The target was IsdG, a heme-degrading monooxygenase from Bacillota. Its site combined a loop rich in arginine and lysine with hydrophobic side chains from neighbouring helices, strands and loops.

Target sequence: MFIETKKFTVKKGYAENIINKFSRPRNEDDTNERKKPQGLIDVTIMQKLRKEEHEEVIVMFRWESQEDHKNFKLSDAHKEGHKNKGEKPDFIINVSVDMYDVKHINM

Starting nanobody (VHH): QVQLQESGGGLVQPGGSLRLSCAASGTDVGENAMGWYRQAPGKERELVASITAYGMIDYAESVEGRFTISRDNVKNTLYLQMNSLKPEDTAMYYCRDEFYPSWGQGTQVTVSS

Folding the sequences together gives this model.
């Protein structure tokens, strides 16, 4: 199991933008099967509860393997756009990306 | 500024096909959750299809198997291929960037015999 985390530090009031960026919108009444890439287990979006000057959101991606994550990144859905879209939103203060190899799960 | 421009709507007979496009600027369709929504007269706007940066795709039950969402990250454009169109698909269709929540002006799809 392979985990990627993205930690966003944002200006107050902007955590919802990060939550929406990674959320998977769906009609409430729909029951049909949801599609996801090979090996993606789930995505968990968490907001830090402690009130501070800035807000913090972690997006946690769980993959069956690092190879599945790598294969997804090589797929056409993740190919780079080469157009110059380099503006970062000013409400994003920091983004930290970490990757973990899961060694053990106690159940 | 985020701008979304929908196109490709029109009048089509039942069973026909259309391809909608959403040209985006000021945002990156490959980095954000993106969706197609529709609104028929007298009804609420509803989600039709969505795609996330990590390739997670959803369809409304009413369009599954008939509609396909896709994107071109080079052209920064979101697509909706609509096949086997039915009169109940008649609506104004909108694309939406969920990170920069805004609506385009929409493109009208009318399915009539």
């Amino acid at each position: 199991m392979f985990i990627e985390t993205k930690k966003f530090t944002v200006k107050k009031g902007y955590a919802e933008n990060i939550i929406n960026k990674f959320s998977r919108p769906r009609n409430e009444d729909d029951t049909n099967e949801r599609k996801k890439p090979q090996g993606l287990i789930d995505v968990t979006i968490m907001q830090k509860l402690r009130k501070e000057e800035h807000e913090e959101v972690i997006v946690m991606f769980r993959w069956e393997s690092q190879e599945d994550h790598k294969n997804f990144k090589l797929s056409d859905a993740h190919k780079e756009g080469h157009k110059n879209k380099g503006e970062k939103p000013d409400f994003i203060i920091n983004v930290s990306v970490d990757m973990y190899d899961v060694k053990h799960i106690n159940m | 500024q985020v701008q979304l421009q929908e196109s490709g709507g029109g009048l089509v007979q039942p069973g026909g096909s259309l391809r909608l496009s959403c040209a985006a600027s000021g945002t990156d369709v490959g980095e954000n959750a993106m969706g197609w929504y529709r609104q028929a007269p007298g009804k609420e706007r509803e989600l039709v299809a969505s795609i996330t940066a990590y390739g997670m795709i959803d369809y409304a039950e009413s369009v599954e198997g008939r509609f396909t969402i896709s994107r071109d990250n080079v052209k920064n454009t979101l697509y909706l291929q609509m096949n086997s169109l039915k009169p109940e698909d008649t609506a104004m269709y909108y694309c939406r960037d969920e990170f920069y929540p805004s609506w385009g002006q929409g493109t009208q799809v009318t399915v009539s015999s």

All structures and outcomes described here were predicted by computation, and none was measured experimentally. Residues are numbered sequentially along each chain, without an antibody numbering scheme. Each variant was made from the running best, initially the starting nanobody, and compared with it.

## Variant 1: T52 and I57

T52->S with I57->L, both in CDR2, ranked far worse. Serine, a methyl group smaller than threonine, only grazed target R24. Leucine kept the backbone pairing with target K35 but lost a hydrogen bond to R24, and binder D58 lost its salt bridge to target R26, suggesting a looser fit along the basic loop.

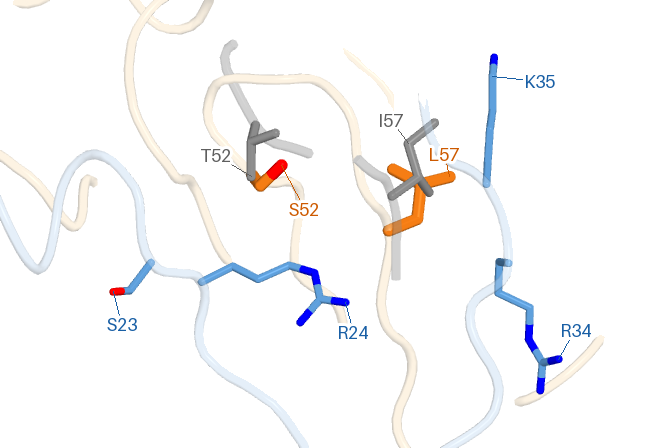
I57->L and T52->S beside target R24 and K35, with old side chains gray, new ones orange and target residues blue. In every panel, a dashed line is a polar contact in that particular model; the text goes by what most predictions agree on, which may be fewer bonds.

## Variant 2: D28 and Y100

D28->Y and Y100->D together ranked far lower. In CDR1, the new tyrosine lay against target N84 instead of K85. In CDR3, aspartate made no lasting contact where the ring had covered target P89, plausibly because a small charged group suits that nonpolar surface poorly.

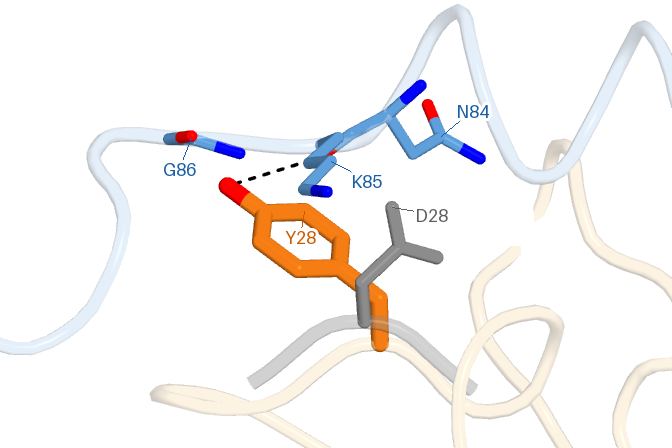
D28->Y beside target N84, K85 and G86.

## Variant 3: E31 and N32

The CDR1 pair E31->Q and N32->E was far inferior by the score. Both original residues had hydrogen-bonded to target K21, E31 through its backbone. The variant could not be placed reliably on the target, so no new contacts could explain the result.

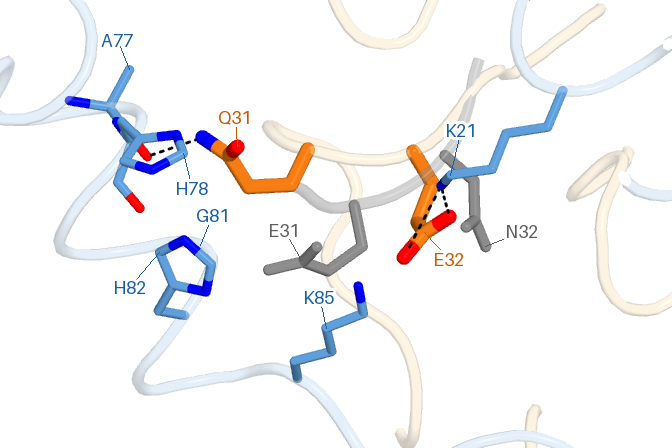
E31->Q and N32->E near target K21, G81 and K85.

## Variant 4: A33 and E98

Combining A33->E with E98->W ranked much worse. Binder A33 had paired its backbone with that of target K21, while binder E98 rested on target N20 and P25. The larger side chains may have crowded this region, but no dependable model of the complex emerged.

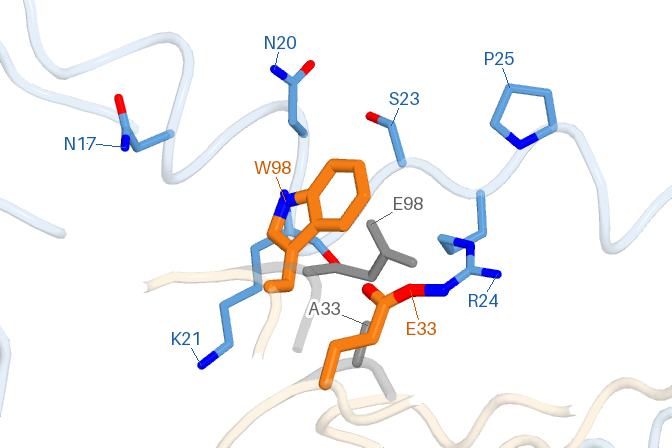
A33->E and E98->W near target N20, K21 and P25.

## Variant 5: E98 and P101

E98->Y with P101->L, both in CDR3, ranked higher and became the running best. Tyrosine kept the contacts with target N20 and P25, and leucine reached N20 where proline had lacked a steady partner. Binder A33 and A53 also gained packing on target P25 and F22, respectively. Broader nonpolar contact may have helped, although neither mutation was tested alone.

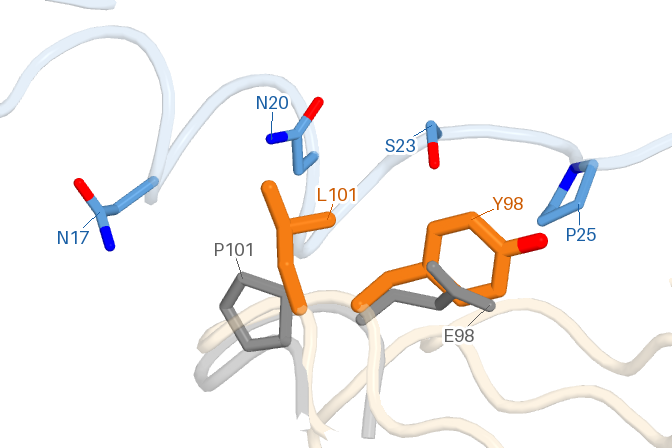
E98->Y and P101->L beside target N20 and P25.

## Variant 6: E31 and F99

E31->P and F99->L ranked about level with the running best and were not kept. The hydrogen bonds from these positions to target K21 and N17 survived, probably because they used the binder's backbone. Leucine lost the phenylalanine's contact with target P89 but still lay against N17, K21 and F91.

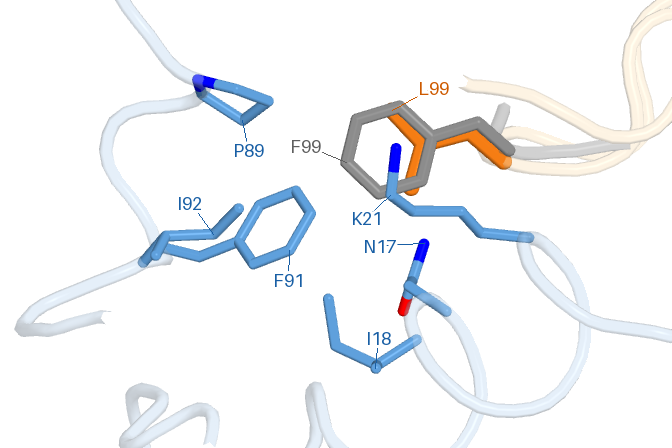
F99->L among target N17, K21, P89 and F91.

## Variant 7: G30 and T52

The variant carrying G30->S and T52->I ranked lower. Serine brushed target G81 and H82, where glycine had made no steady contact. Isoleucine met target S23 instead of R24, binder S50 lost its hydrogen bond to target P25, and binder Y54 gained bonds to target E4 and K6. The bulkier residue may have displaced CDR2.

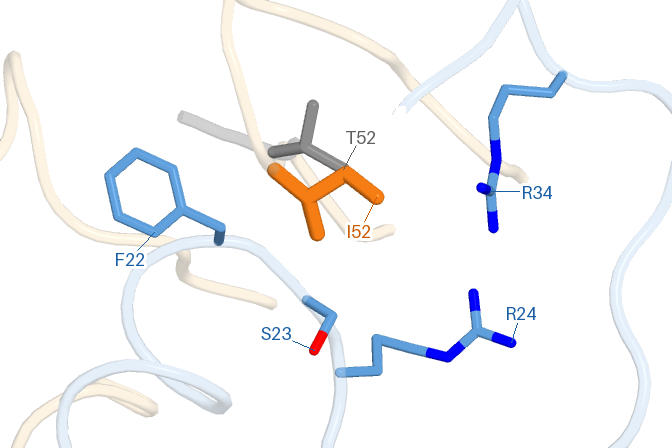
T52->I near target F22, S23 and R24.

## Variant 8: Y54 and L101

Y54->F with L101->K ranked far worse. Phenylalanine retained the packing against target F22, L40, V43 and F61. Lysine left target N20 for a salt bridge with E16, and binder A33 lost contact with target P25. The new charge pair evidently did not compensate, but the cost could have come from either mutation.

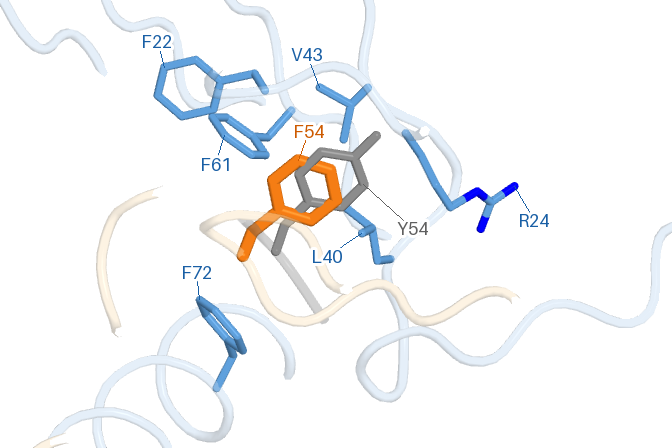
Y54->F among target F22, L40, V43 and F61.

## Variant 9: D28 and F99

D28->Q with F99->L was superior by the score, and both were carried forward. Aspartate had only skimmed target K83, and glutamine had no regular partner. Leucine held target N17 and K21 while losing P89 and F91. Since F99->L had brought no gain alongside E31->P, glutamine may have contributed, though the contacts did not show how.

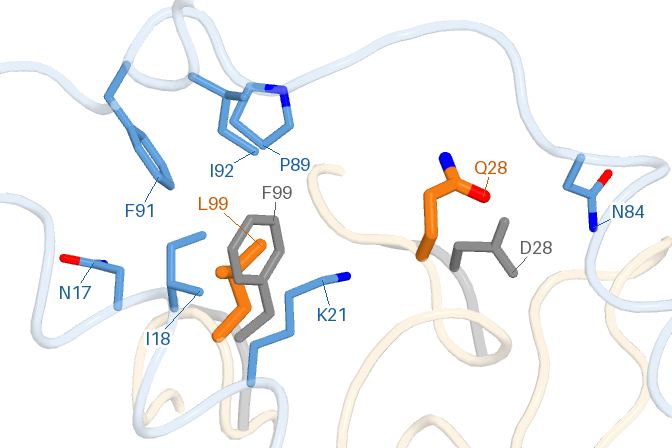
F99->L and D28->Q with target N17, K21, N84 and F91.

## Variant 10: S50 and A53

S50->G and A53->T left the ranking essentially unchanged and were not retained. Glycine gave up the hydrogen bond to the backbone of target P25, and threonine touched target F22 less than alanine had. A new hydrogen bond from binder Y54 to the backbone of target F22 may have offset these losses.

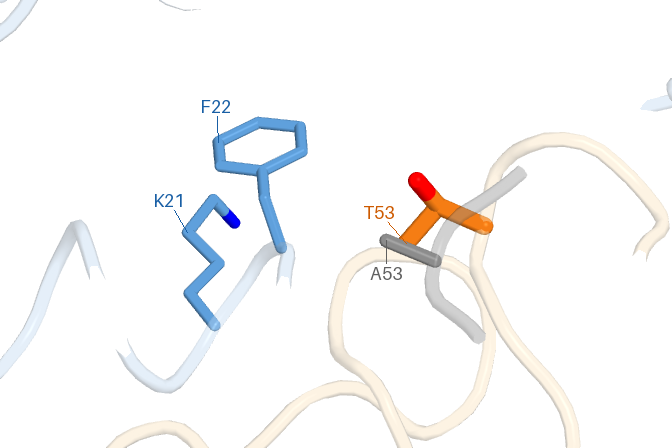
A53->T beside target K21 and F22.

## Variant 11: N32 and S50

N32->D together with S50->N ranked worse. Aspartate lost the hydrogen bond to target K21 despite its complementary charge, and the backbone bonds from binder E31 and A33 to that lysine also disappeared. At position 50, asparagine scarcely met target P25, whose backbone serine had bonded.

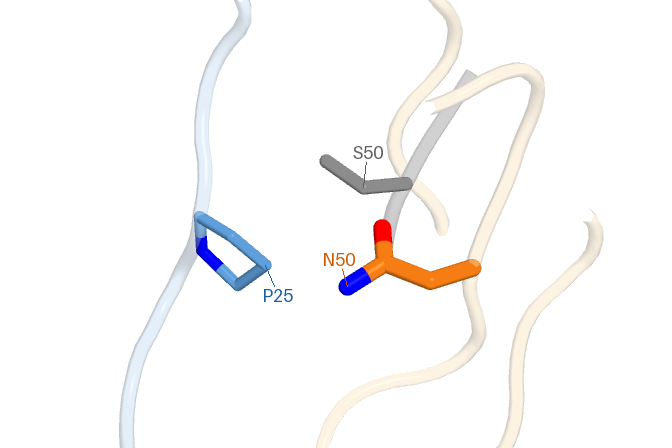
S50->N beside target P25.

## Variant 12: A33 and Y54

With A33->Y and Y54->F, the design ranked far lower. The new tyrosine spread over target K21, S23, R24 and P25 but lacked alanine's backbone pairing with K21, and binder S50 lost its hold on P25. Phenylalanine exchanged target L40 for F72. Bulk at position 33 may have pushed the backbones apart, although Y54->F could also have contributed.

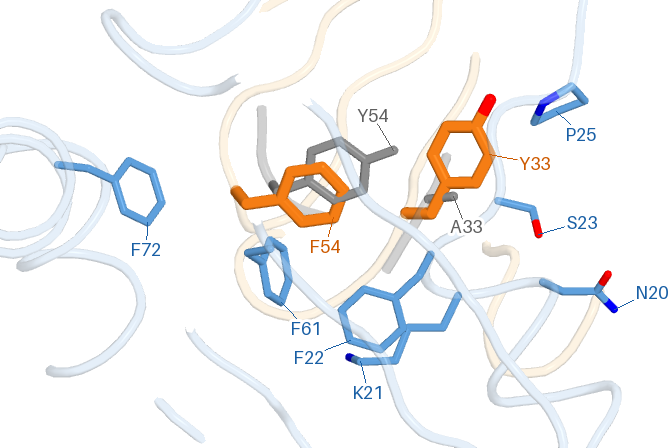
Y54->F and A33->Y near target K21, F22, P25 and F61.

## Variant 13: M56 and I57

M56->E with I57->Y ranked better, giving a new running best. Glutamate preserved methionine's packing on target R24 and K36 and added salt bridges to R24 and R34. Tyrosine kept the backbone pairing and packing with target K35. Charge complementarity with the basic loop was a likely explanation, but the two mutations were not separated.

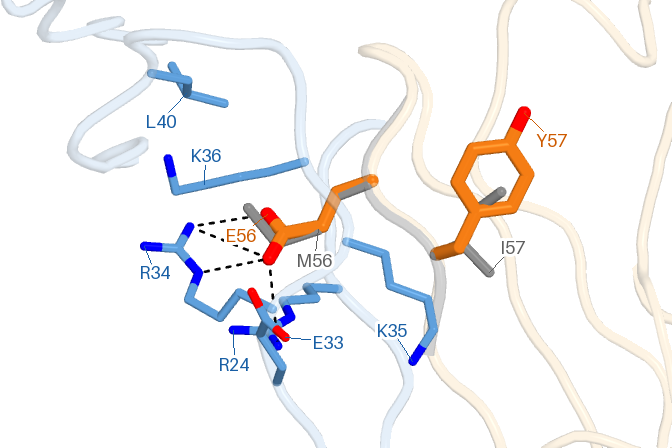
M56->E and I57->Y beside target R24, R34, K35 and K36.

## Variant 14: G55 and L99

G55->F and L99->E proved far inferior by the score. Glycine had lain lightly against target K35, K36 and P37, whereas phenylalanine reached F72 and A77. Glutamate formed a salt bridge with target K21 but lost leucine's contacts with N17 and F91, suggesting that charge was a poor substitute for nonpolar packing here.

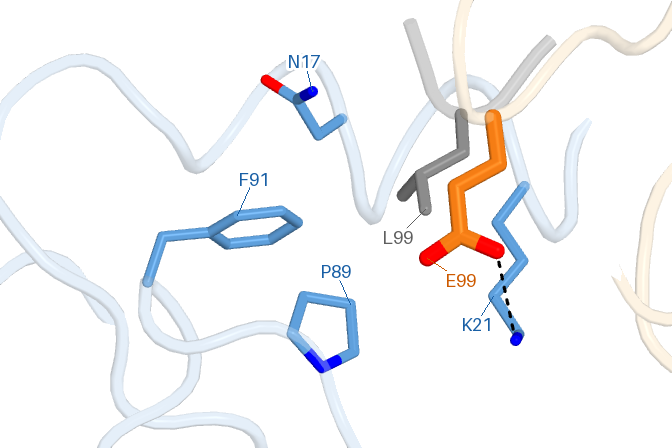
L99->E among target N17, K21, P89 and F91.

## Variant 15: N32 and Y100

N32->S combined with Y100->I ranked much lower. Serine still hydrogen-bonded to target K21 and isoleucine still touched target F91, so the local contacts did not explain the drop. Farther away, binder E56 lost its salt bridge to target R24.

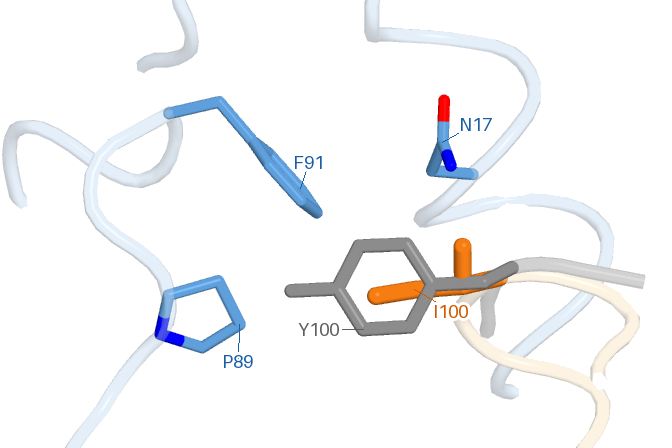
Y100->I near target N17, P89 and F91.

## Variant 16: E56 and L99

The pair E56->T and L99->I ranked worse. Isoleucine reproduced leucine's contacts with target N17, K21 and F91. Threonine, shorter than glutamate and uncharged, settled on target P37 without the salt bridges to R24 and R34, and binder Y57 lost its backbone pairing with target K35. This pointed tentatively to position 56.

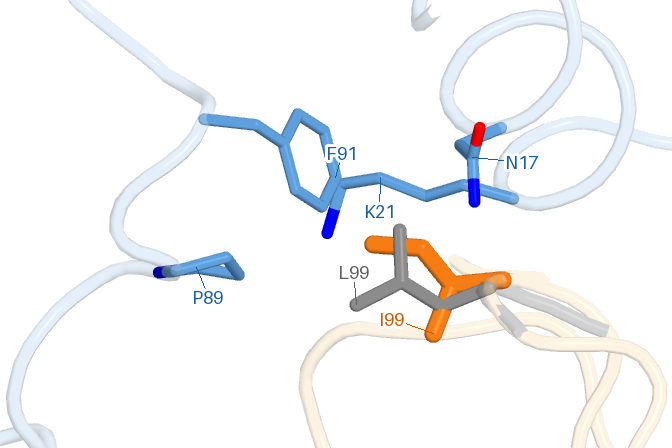
L99->I among target N17, K21 and F91.

## Variant 17: Q28 and N32

Q28->T with N32->Q was inferior by the score. The contact at position 28 moved from target G86 to N84. Glutamine at 32, one methylene longer than asparagine, rested on target K21 without the hydrogen bond, and binder D58 lost its salt bridge to target R24. Either loss may have mattered.

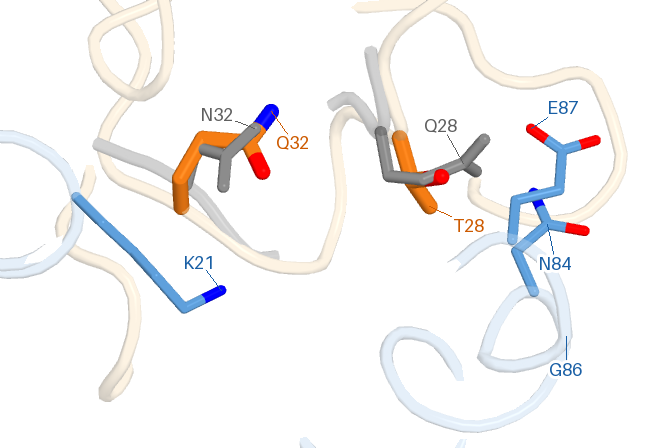
Q28->T and N32->Q near target K21, N84 and G86.

## What the predictions favored

Variant 13 was the best design overall and ranked far higher than the start, with a confidently predicted interface. It carried D28->Q, M56->E, I57->Y, E98->Y, F99->L and P101->L.

Final sequence: QVQLQESGGGLVQPGGSLRLSCAASGTQVGENAMGWYRQAPGKERELVASITAYGEYDYAESVEGRFTISRDNVKNTLYLQMNSLKPEDTAMYYCRDYLYLSWGQGTQVTVSS

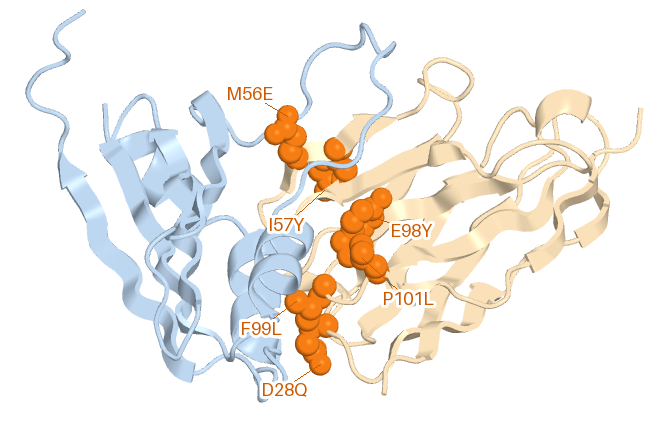
The final complex, with the target pale blue, the binder pale orange and side chains that differ from the start as orange spheres.

The predictions favored acidic side chains at binder positions 56 and 58, facing target R24, R26 and R34, alongside backbone pairing between binder 57 and target K35. In CDR3 they favored uncharged, largely hydrophobic residues: Y98 on target P25, L99 and Y100 on target F91, and L101 on target N20.

Around target K21, the preferred arrangement was a hydrogen-bonding asparagine at binder position 32 and a small alanine at 33. In CDR2, it was T52 against target R24 and Y54 against target L40, V43 and F61. Every variant that altered one of these four binder positions ranked lower, though always with a second mutation present.

The predictions argued against bulk at binder positions 33 and 55 and against charge at 99 to 101. New salt bridges from a mutated residue accompanied improvement when they were added to its existing packing, but not when they displaced it.